Mutating an antibody Fv against a ribosomal L51/S25/CI-B8 domain protein

The starting design is an antibody Fv whose loops lie across a helix and the neighbouring strands and loops of its target, a ribosomal protein L51/S25/CI-B8 domain protein from Oligohymenophorea. Every structure and outcome here comes from computation, and no affinity has been measured.

Target: MSSWQKLIGTNLRELRFVFCQNSQRSLGLRNYIAKNYWNLKNQNPNFPLIVRECEEADPYIIARYQYGVEKKAFAANNNEAEIENIIKTLVEQSNKVNNQMQK

Starting design: VH: EVQLVQSGAEVKKPGASVKVSCKASGYYFTLYYIHWVRQAPGQGLEWIGGINPYDGKTVYRRKFQGRVTMTADTSTSTVYMELSSLRSEDTAVYYCARLLFTGALDVWGQGTLVTVSS VL: DVQVTQSPSSLSASVGDRVTITCRSSQSVGASNPANYLSWYLHKPGKAPQLLIYEISNRFSGVPDRFSGSGSGTDFTLTISSLQPEDFATYYCMQLYYLPTTFGQGTKVEIK

This is the structural model for those sequences.
Amino acid sequence: MSSWQKLIGTNLRELRFVFCQNSQRSLGLRNYIAKNYWNLKNQNPNFPLIVRECEEADPYIIARYQYGVEKKAFAANNNEAEIENIIKTLVEQSNKVNNQMQK
Amino acid sequence: EVQLVQSGAEVKKPGASVKVSCKASGYYFTLYYIHWVRQAPGQGLEWIGGINPYDGKTVYRRKFQGRVTMTADTSTSTVYMELSSLRSEDTAVYYCARLLFTGALDVWGQGTLVTVSS
Amino acid sequence: DVQVTQSPSSLSASVGDRVTITCRSSQSVGASNPANYLSWYLHKPGKAPQLLIYEISNRFSGVPDRFSGSGSGTDFTLTISSLQPEDFATYYCMQLYYLPTTFGQGTKVEIK
Repeated sequence: MSSWQKLIGTNLRELRFVFCQNSQRSLGLRNYIAKNYWNLKNQNPNFPLIVRECEEADPYIIARYQYGVEKKAFAANNNEAEIENIIKTLVEQSNKVNNQMQK
Repeated sequence: EVQLVQSGAEVKKPGASVKVSCKASGYYFTLYYIHWVRQAPGQGLEWIGGINPYDGKTVYRRKFQGRVTMTADTSTSTVYMELSSLRSEDTAVYYCARLLFTGALDVWGQGTLVTVSS
Repeated sequence: DVQVTQSPSSLSASVGDRVTITCRSSQSVGASNPANYLSWYLHKPGKAPQLLIYEISNRFSGVPDRFSGSGSGTDFTLTISSLQPEDFATYYCMQLYYLPTTFGQGTKVEIK
């Protein structure tokens, strides 16, 4: 269990995952969610982890930050490890995003 | 088109084991947990546990820990629930159901009656 | 474990009546979580349970408009605005916010 996973609820206000149930382009995100969703949810029970399955959707991940700023990361053709790094980056950049709004 | 089809009814003696199958079709089998729920005669619904077919990880209700085993076979898109050391109070209809990420059980198997009698 | 208690245990009603069933959890489920994992099911003898409402208030595909769900925190309600003959069944709420997942004890709705 990574230290950044415990920071999801602290650093973000929402994570949203969009992918296709069947397409190859979504395979990495789909497999990441299949493996990790419920573990992440159980560690962050009050945090909105939202999964949207759309036929033929290109996969993406949206993070929402403290002052309503959203950052979108495209996830097509990324493997599970690359997907994890995308999410980690979204979580770890929160201080930069929030401080730019605070000052 | 999403379906869960379960194996047929079983009659068992106390102390025996039963293994119920649940075959999935019409969706990406490894994406969703399969949960097992039973209903004894005259009683409500009781959750037993669930399995993640992606990696075989399981969660069991404490009451069943040590007596229940759930497995998944991705090559046949089938999950199994085995309940051992059967008692008369294990007589029930056993259901498998698919868990959505919304926290709801949207598709249920038809149910498998397990009767435990001496 | 989170206990979920339904009220009433049974009721009798006529076709066309408004029926209200309540579900109360022993702990707040989803009070600060917008994806509240409370759902409602219909169960008839000899058939599998059927999903009616998910995430407190969203009707599942194909569920008639007469079914609605509401609530927050510890108190949740299923309402049938105009009872139909096919609504004779036992109704269950279920929470998955805390493991183990738990069902209410059921509410039997009898027509008459």

Numbering is sequential along each chain, and antibody residues are marked heavy or light. Target W38 is surrounded by heavy Y33, L99 and F101 and light Y37 and L96. Heavy CDR1 reaches target Q21 and E53, heavy CDR2 sits by target A34, and the light chain covers the target loop from P45 to P48. Each step starts from the running best.

Step 1. What do heavy Y28Q and Y33W do to the starting design? Prediction: The variant is a better predicted binder and becomes the running best. Heavy Q28 gives up tyrosine's contact with target R30, keeps its hold on target Q21 and adds a hydrogen bond to target N22, both natural partners for an amide. Heavy W33 offers target W38 a broader ring. Either mutation could account for the gain.

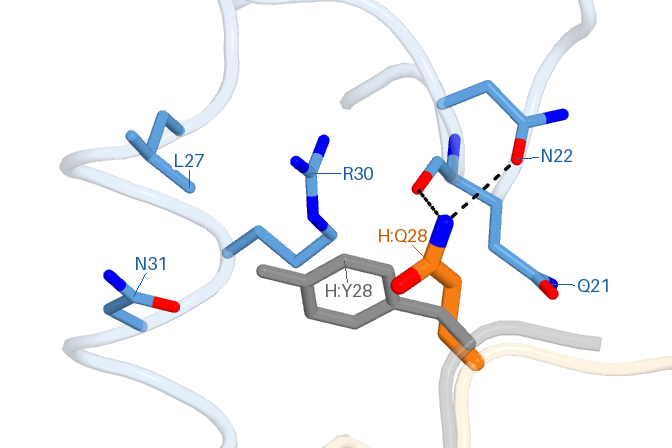
Heavy Y28Q is shown with the old side chain gray, the new one orange and target residues, including Q21, N22 and R30, blue. The close-ups each come from a single predicted structure, whose polar contacts are dashed; some don't hold up in repeat predictions, and the text doesn't count them.

Step 2. How do heavy Y32H and L100Y fare? Prediction: They rank lower and are dropped. Heavy H32 loses tyrosine's hydrogen bond to target E53, and heavy Y100 forms one instead. The exchange may disturb nearby packing, since heavy L31 leaves target Q21 and heavy F101 leaves target W38.

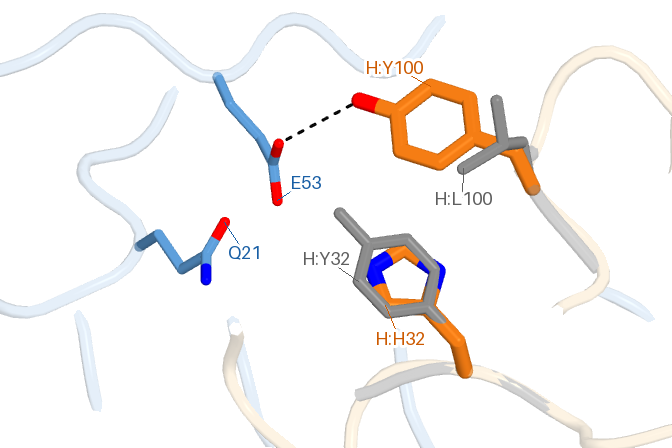
Heavy Y32H and L100Y appear with target Q21 and E53.

Step 3. What about light V29I and Y98L? Prediction: This is a predicted gain, and both carry forward. Neither old residue consistently meets the target, nor does light I29. Light L98, however, settles against target P45, a nonpolar pairing that may help, though its effect is not isolated.

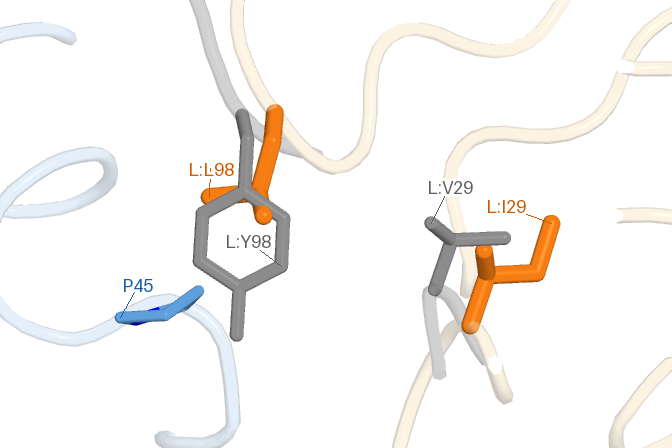
Light Y98L and V29I are drawn with target P45.

Step 4. What follows from light A31S and P34V? Prediction: The ranking is about level, so the running best stands. Light S31 loses alanine's faint touch on target N46. Light V34 spreads over target N46, F47 and P48, where proline meets just P48, but light Y37 slips off target W38. These changes may offset one another.

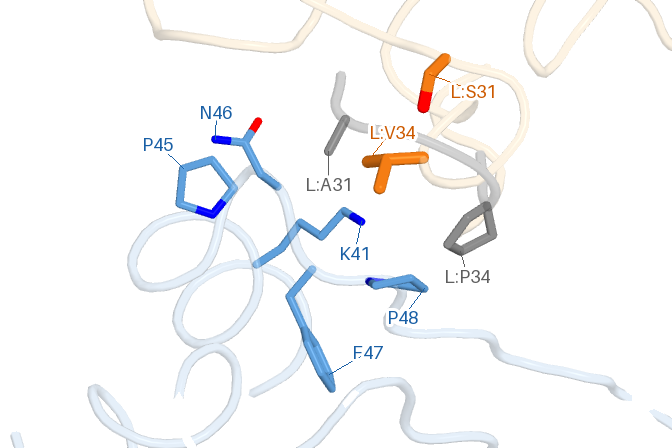
Light P34V and A31S appear with target N46, F47 and P48, the old binder overlaid on the new pose.

Step 5. And if light P34V comes with light T101I? Prediction: The pair ranks far lower and is discarded. The antibody cannot be placed reliably, so its contacts offer no explanation. Because the valine is tolerated in step 4, suspicion falls on light T101I, perhaps through loop shape, as the threonine has no lasting target contact.

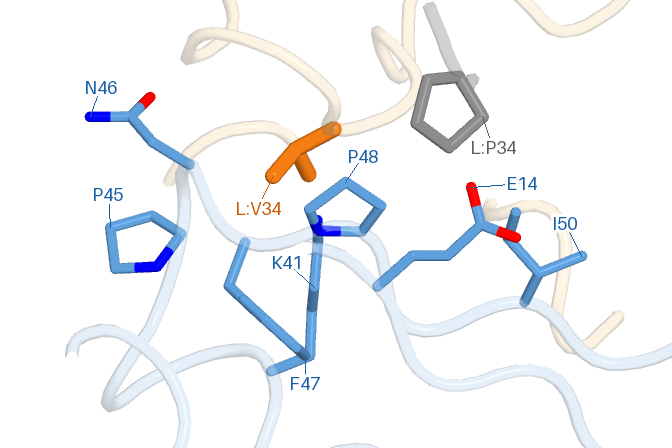
Light P34V appears with target N46, F47 and P48, the variant overlaid on the earlier pose.

Step 6. What happens with heavy Y54Q and F101M? Prediction: They bring a large predicted loss. In the running best, heavy Y54 lies along target N31, A34 and K35 and hydrogen-bonds to target E80, while heavy F101 nestles among target I33, Y37, W38 and V51. The variant's position is uncertain, but flexible methionine may fill that hydrophobic site less well than a flat ring.

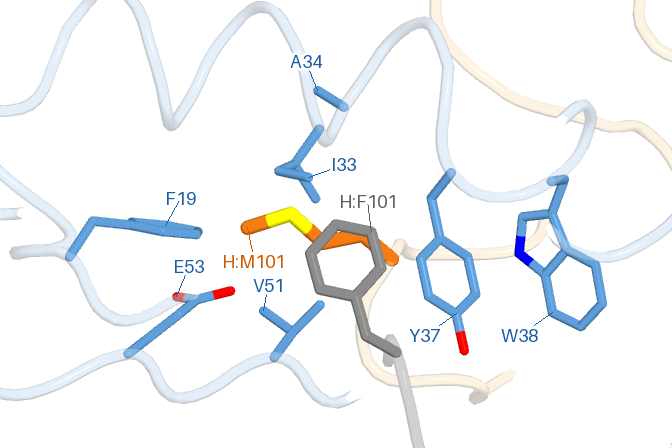
Heavy F101M is shown among target I33, Y37, W38 and V51.

Step 7. Where do heavy L31Y and light P34Q rank? Prediction: They rank lower than the running best. Heavy Y31 keeps leucine's contacts with target F19, R30 and A34 but trades target Q21 for E53, and heavy Q28 also stops resting against target Q21. Polar light Q34 loses proline's contact with target P48. Either site could be responsible.

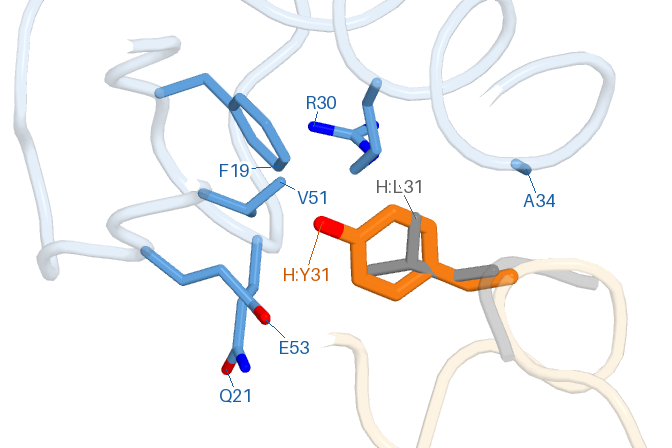
Heavy L31Y is drawn with target F19, Q21, R30, A34 and E53.

Step 8. What comes of adding charges with heavy Y32R and Y54D? Prediction: They are expected to reduce affinity greatly, and no dependable complex emerges. Heavy Y32 hydrogen-bonds to target Q21 and E53 in the running best, a geometry arginine may not reproduce. Heavy D54 might also be repelled by target E80.

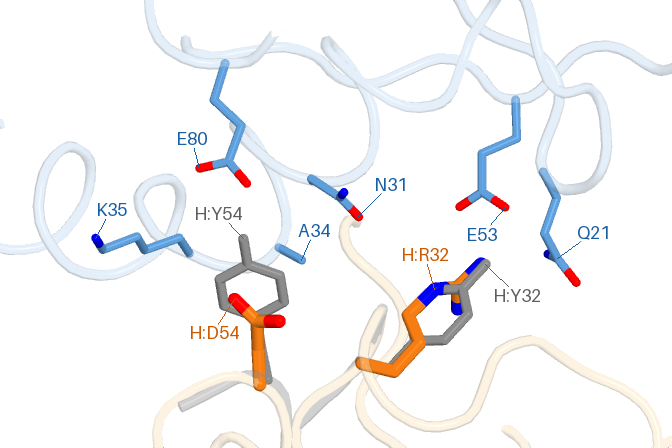
Heavy Y54D and Y32R appear with target Q21, K35, E53 and E80, the variant overlaid on the earlier pose.

Step 9. How does heavy L31Y do alongside light Y37T? Prediction: This is a far poorer predicted binder. Short light T37 loses tyrosine's hydrogen bond to target Y37 and its packing against target W38 and K41. The antibody shifts, and heavy Y31 only grazes target A34. The steeper fall than in step 7 suggests that light Y37 matters.

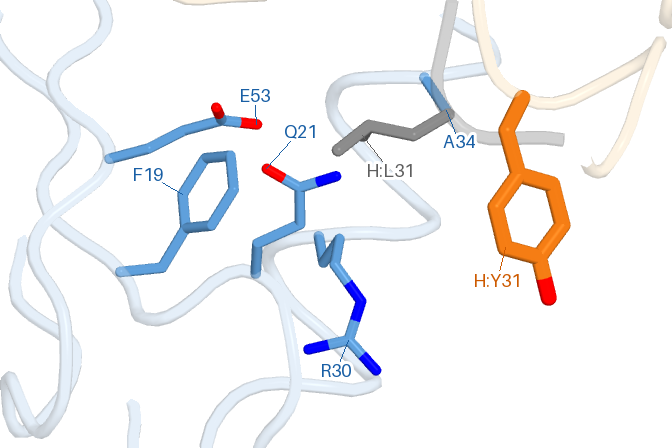
Heavy L31Y is shown with target F19, Q21, R30 and A34.

Step 10. What is the effect of heavy L99N and G103I? Prediction: The design ranks far lower. Heavy N99 loses leucine's nonpolar contact with target W38, and heavy I103 brushes target V51 where glycine brushes W38. The antibody moves, possibly to fit the added bulk. A salt bridge forms between light E55 and target R52, but heavy Y32 and F101 lose their hydrogen bonds to target E53 and Y37, respectively.

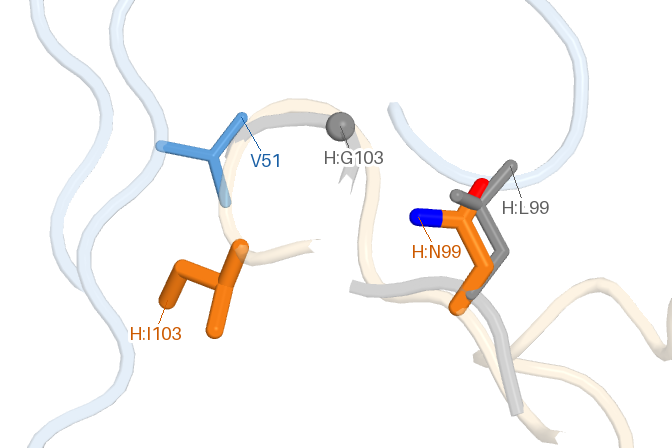
Heavy G103I and L99N appear with target V51, the old binder overlaid on the new pose.

Step 11. What if aromatic rings are removed by heavy W33Q and Y54A? Prediction: Expected affinity is essentially unchanged, and neither mutation is kept. Heavy Q33 only skims target W38. Heavy A54 retains target A34 and K35 but loses target N31 and E80. Both rings appear dispensable, which points to heavy F101M as the likelier cause in step 6.

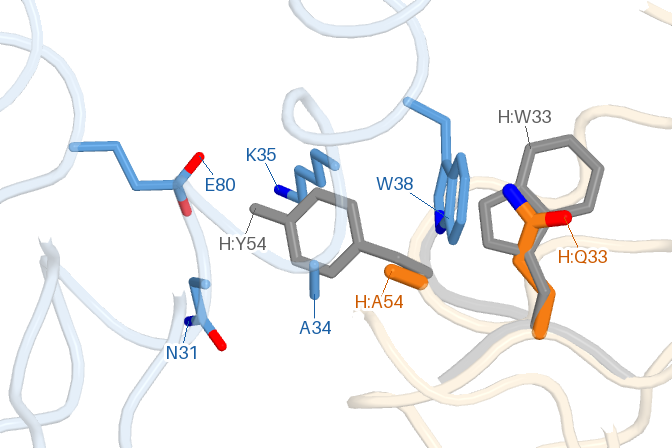
Heavy Y54A and W33Q are drawn with target A34, K35, W38 and E80.

Step 12. How do heavy K57Y and light Y97D compare with the running best? Prediction: They give a large predicted loss and leave the binding position unresolved. Heavy K57 hardly reaches target N39, whereas light Y97 rests on target P45 and N46 and hydrogen-bonds to the latter. A short, charged aspartate may suit that loop poorly, though the mutations are not separated.

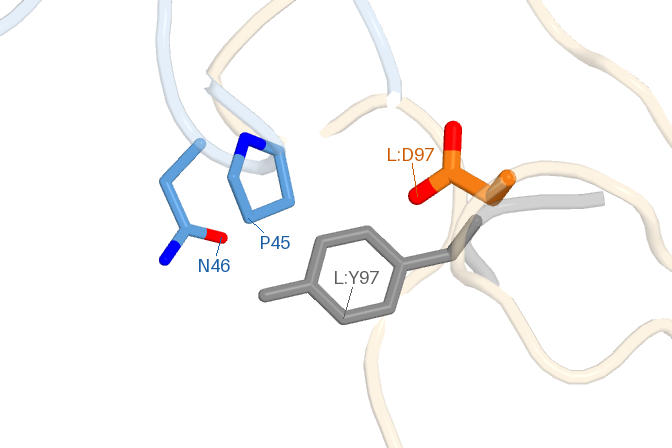
Light Y97D is shown with target P45 and N46.

Step 13. What does reverting heavy Q28Y do together with heavy Y32R? Prediction: The variant ranks far lower, with no trustworthy placement. It removes the side chains that hydrogen-bond to target N22, Q21 and E53. Since the starting design accommodates heavy Y28, arginine is the stronger suspect.

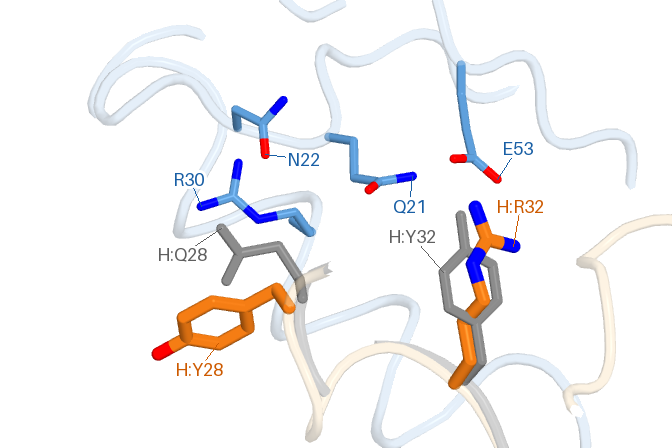
Heavy Q28Y and Y32R appear with target Q21, N22, R30 and E53, the variant overlaid on the earlier pose.

Step 14. And heavy Y32R with heavy L100F? Prediction: The result is a far poorer predicted binder whose contacts cannot be read. Heavy L100 has only a glancing contact with target W38 to lose. Heavy Y32R fares badly with every partner tried, suggesting that an opposite charge cannot replace tyrosine's fit against target E53.

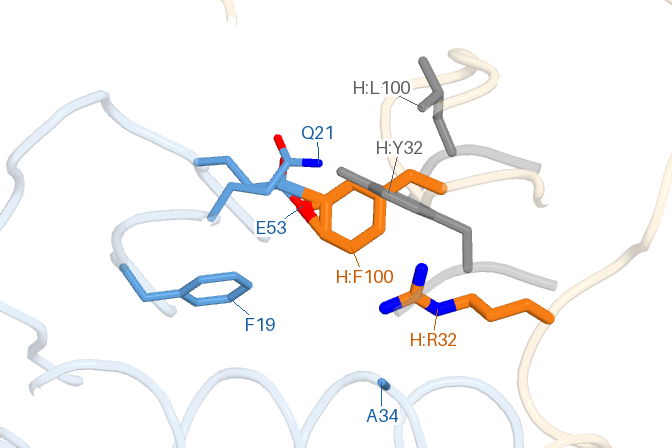
Heavy Y32R and L100F are drawn with target F19, Q21, A34 and E53.

Step 15. What about heavy Y27S and F101V? Prediction: They are expected to reduce affinity sharply, and the complex is poorly defined. Heavy Y27 scarcely meets target Q21, although it could support its own loop. Valine is probably too short for the hydrophobic site of heavy F101, consistent with the ring preference suggested by step 6.

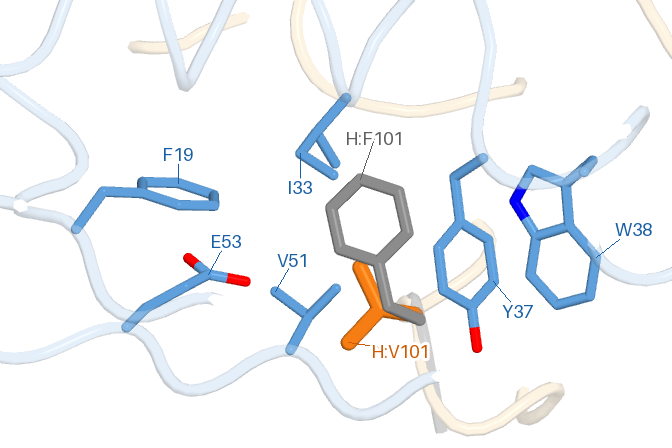
Heavy F101V appears with target I33, Y37, W38 and V51, the variant overlaid on the earlier pose.

Step 16. What do light A31S and P100R bring? Prediction: They are expected to enhance affinity and join the running best. Neither new residue steadily touches the target, and alanine's slight contact with target N46 disappears. Nearby, light L98 gains target N42 and light L99 gains target W38. Replacing proline may let light CDR3 settle differently, but the serine could also contribute.

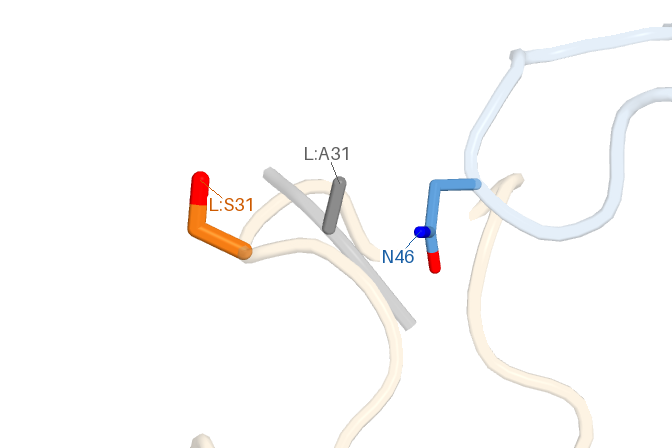
Light A31S is shown with target N46.

Step 17. How do light A35H and L99V fare? Prediction: They are a predicted loss and are not kept. Light V99 still meets target W38, but light H35 exchanges alanine's packing against target N46 for a faint touch on target K41. Light G30 loses its backbone hydrogen bond to target N46, and light P34 leaves target I50, suggesting that bulky histidine displaces the loop.

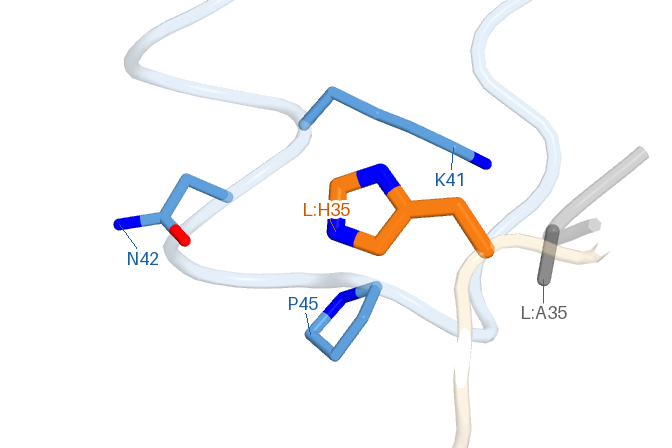
Light A35H appears with target K41, N42 and P45, the old binder overlaid on the new pose.

The overall best is the design from step 16, carrying heavy Y28Q and Y33W and light V29I, A31S, Y98L and P100R. It ranks far higher than the start, and its interface is predicted with confidence.

Final design: VH: EVQLVQSGAEVKKPGASVKVSCKASGYQFTLYWIHWVRQAPGQGLEWIGGINPYDGKTVYRRKFQGRVTMTADTSTSTVYMELSSLRSEDTAVYYCARLLFTGALDVWGQGTLVTVSS VL: DVQVTQSPSSLSASVGDRVTITCRSSQSIGSSNPANYLSWYLHKPGKAPQLLIYEISNRFSGVPDRFSGSGSGTDFTLTISSLQPEDFATYYCMQLYLLRTTFGQGTKVEIK

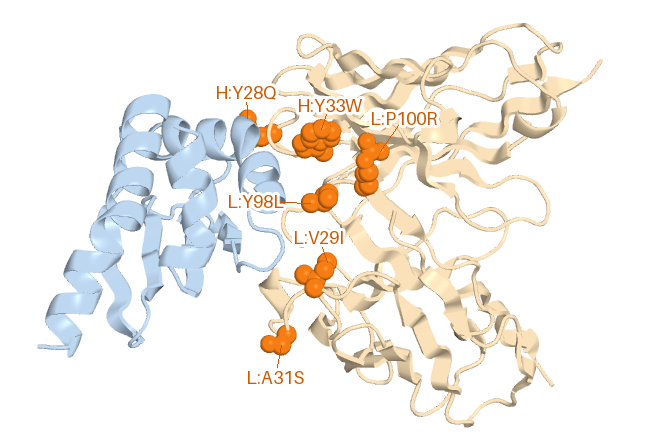
The final complex shows the target in pale blue and the binder in pale orange, with side chains that differ from the start as orange spheres.

What does this target want from a binder? The predictions favor a nonpolar surround for target W38, with phenylalanine at heavy 101, leucine at heavy 99 and a hydrogen-bonding tyrosine at light 37. They also favor tyrosine at heavy 32 for target E53, leucine at heavy 31 for target F19 and A34, and glutamine at heavy 28 for target Q21 and N22. Along target N42 to P48, they favor nonpolar residues such as light P34, A35 and L98, while heavy 33 and 54 appear more permissive. They disfavor arginine at heavy 32, losing the ring at heavy 101 or light 37, aspartate at light 97, isoleucine at light 101, and added bulk at heavy 103 or light 35. Because the mutations come in pairs, each single-position preference remains an inference.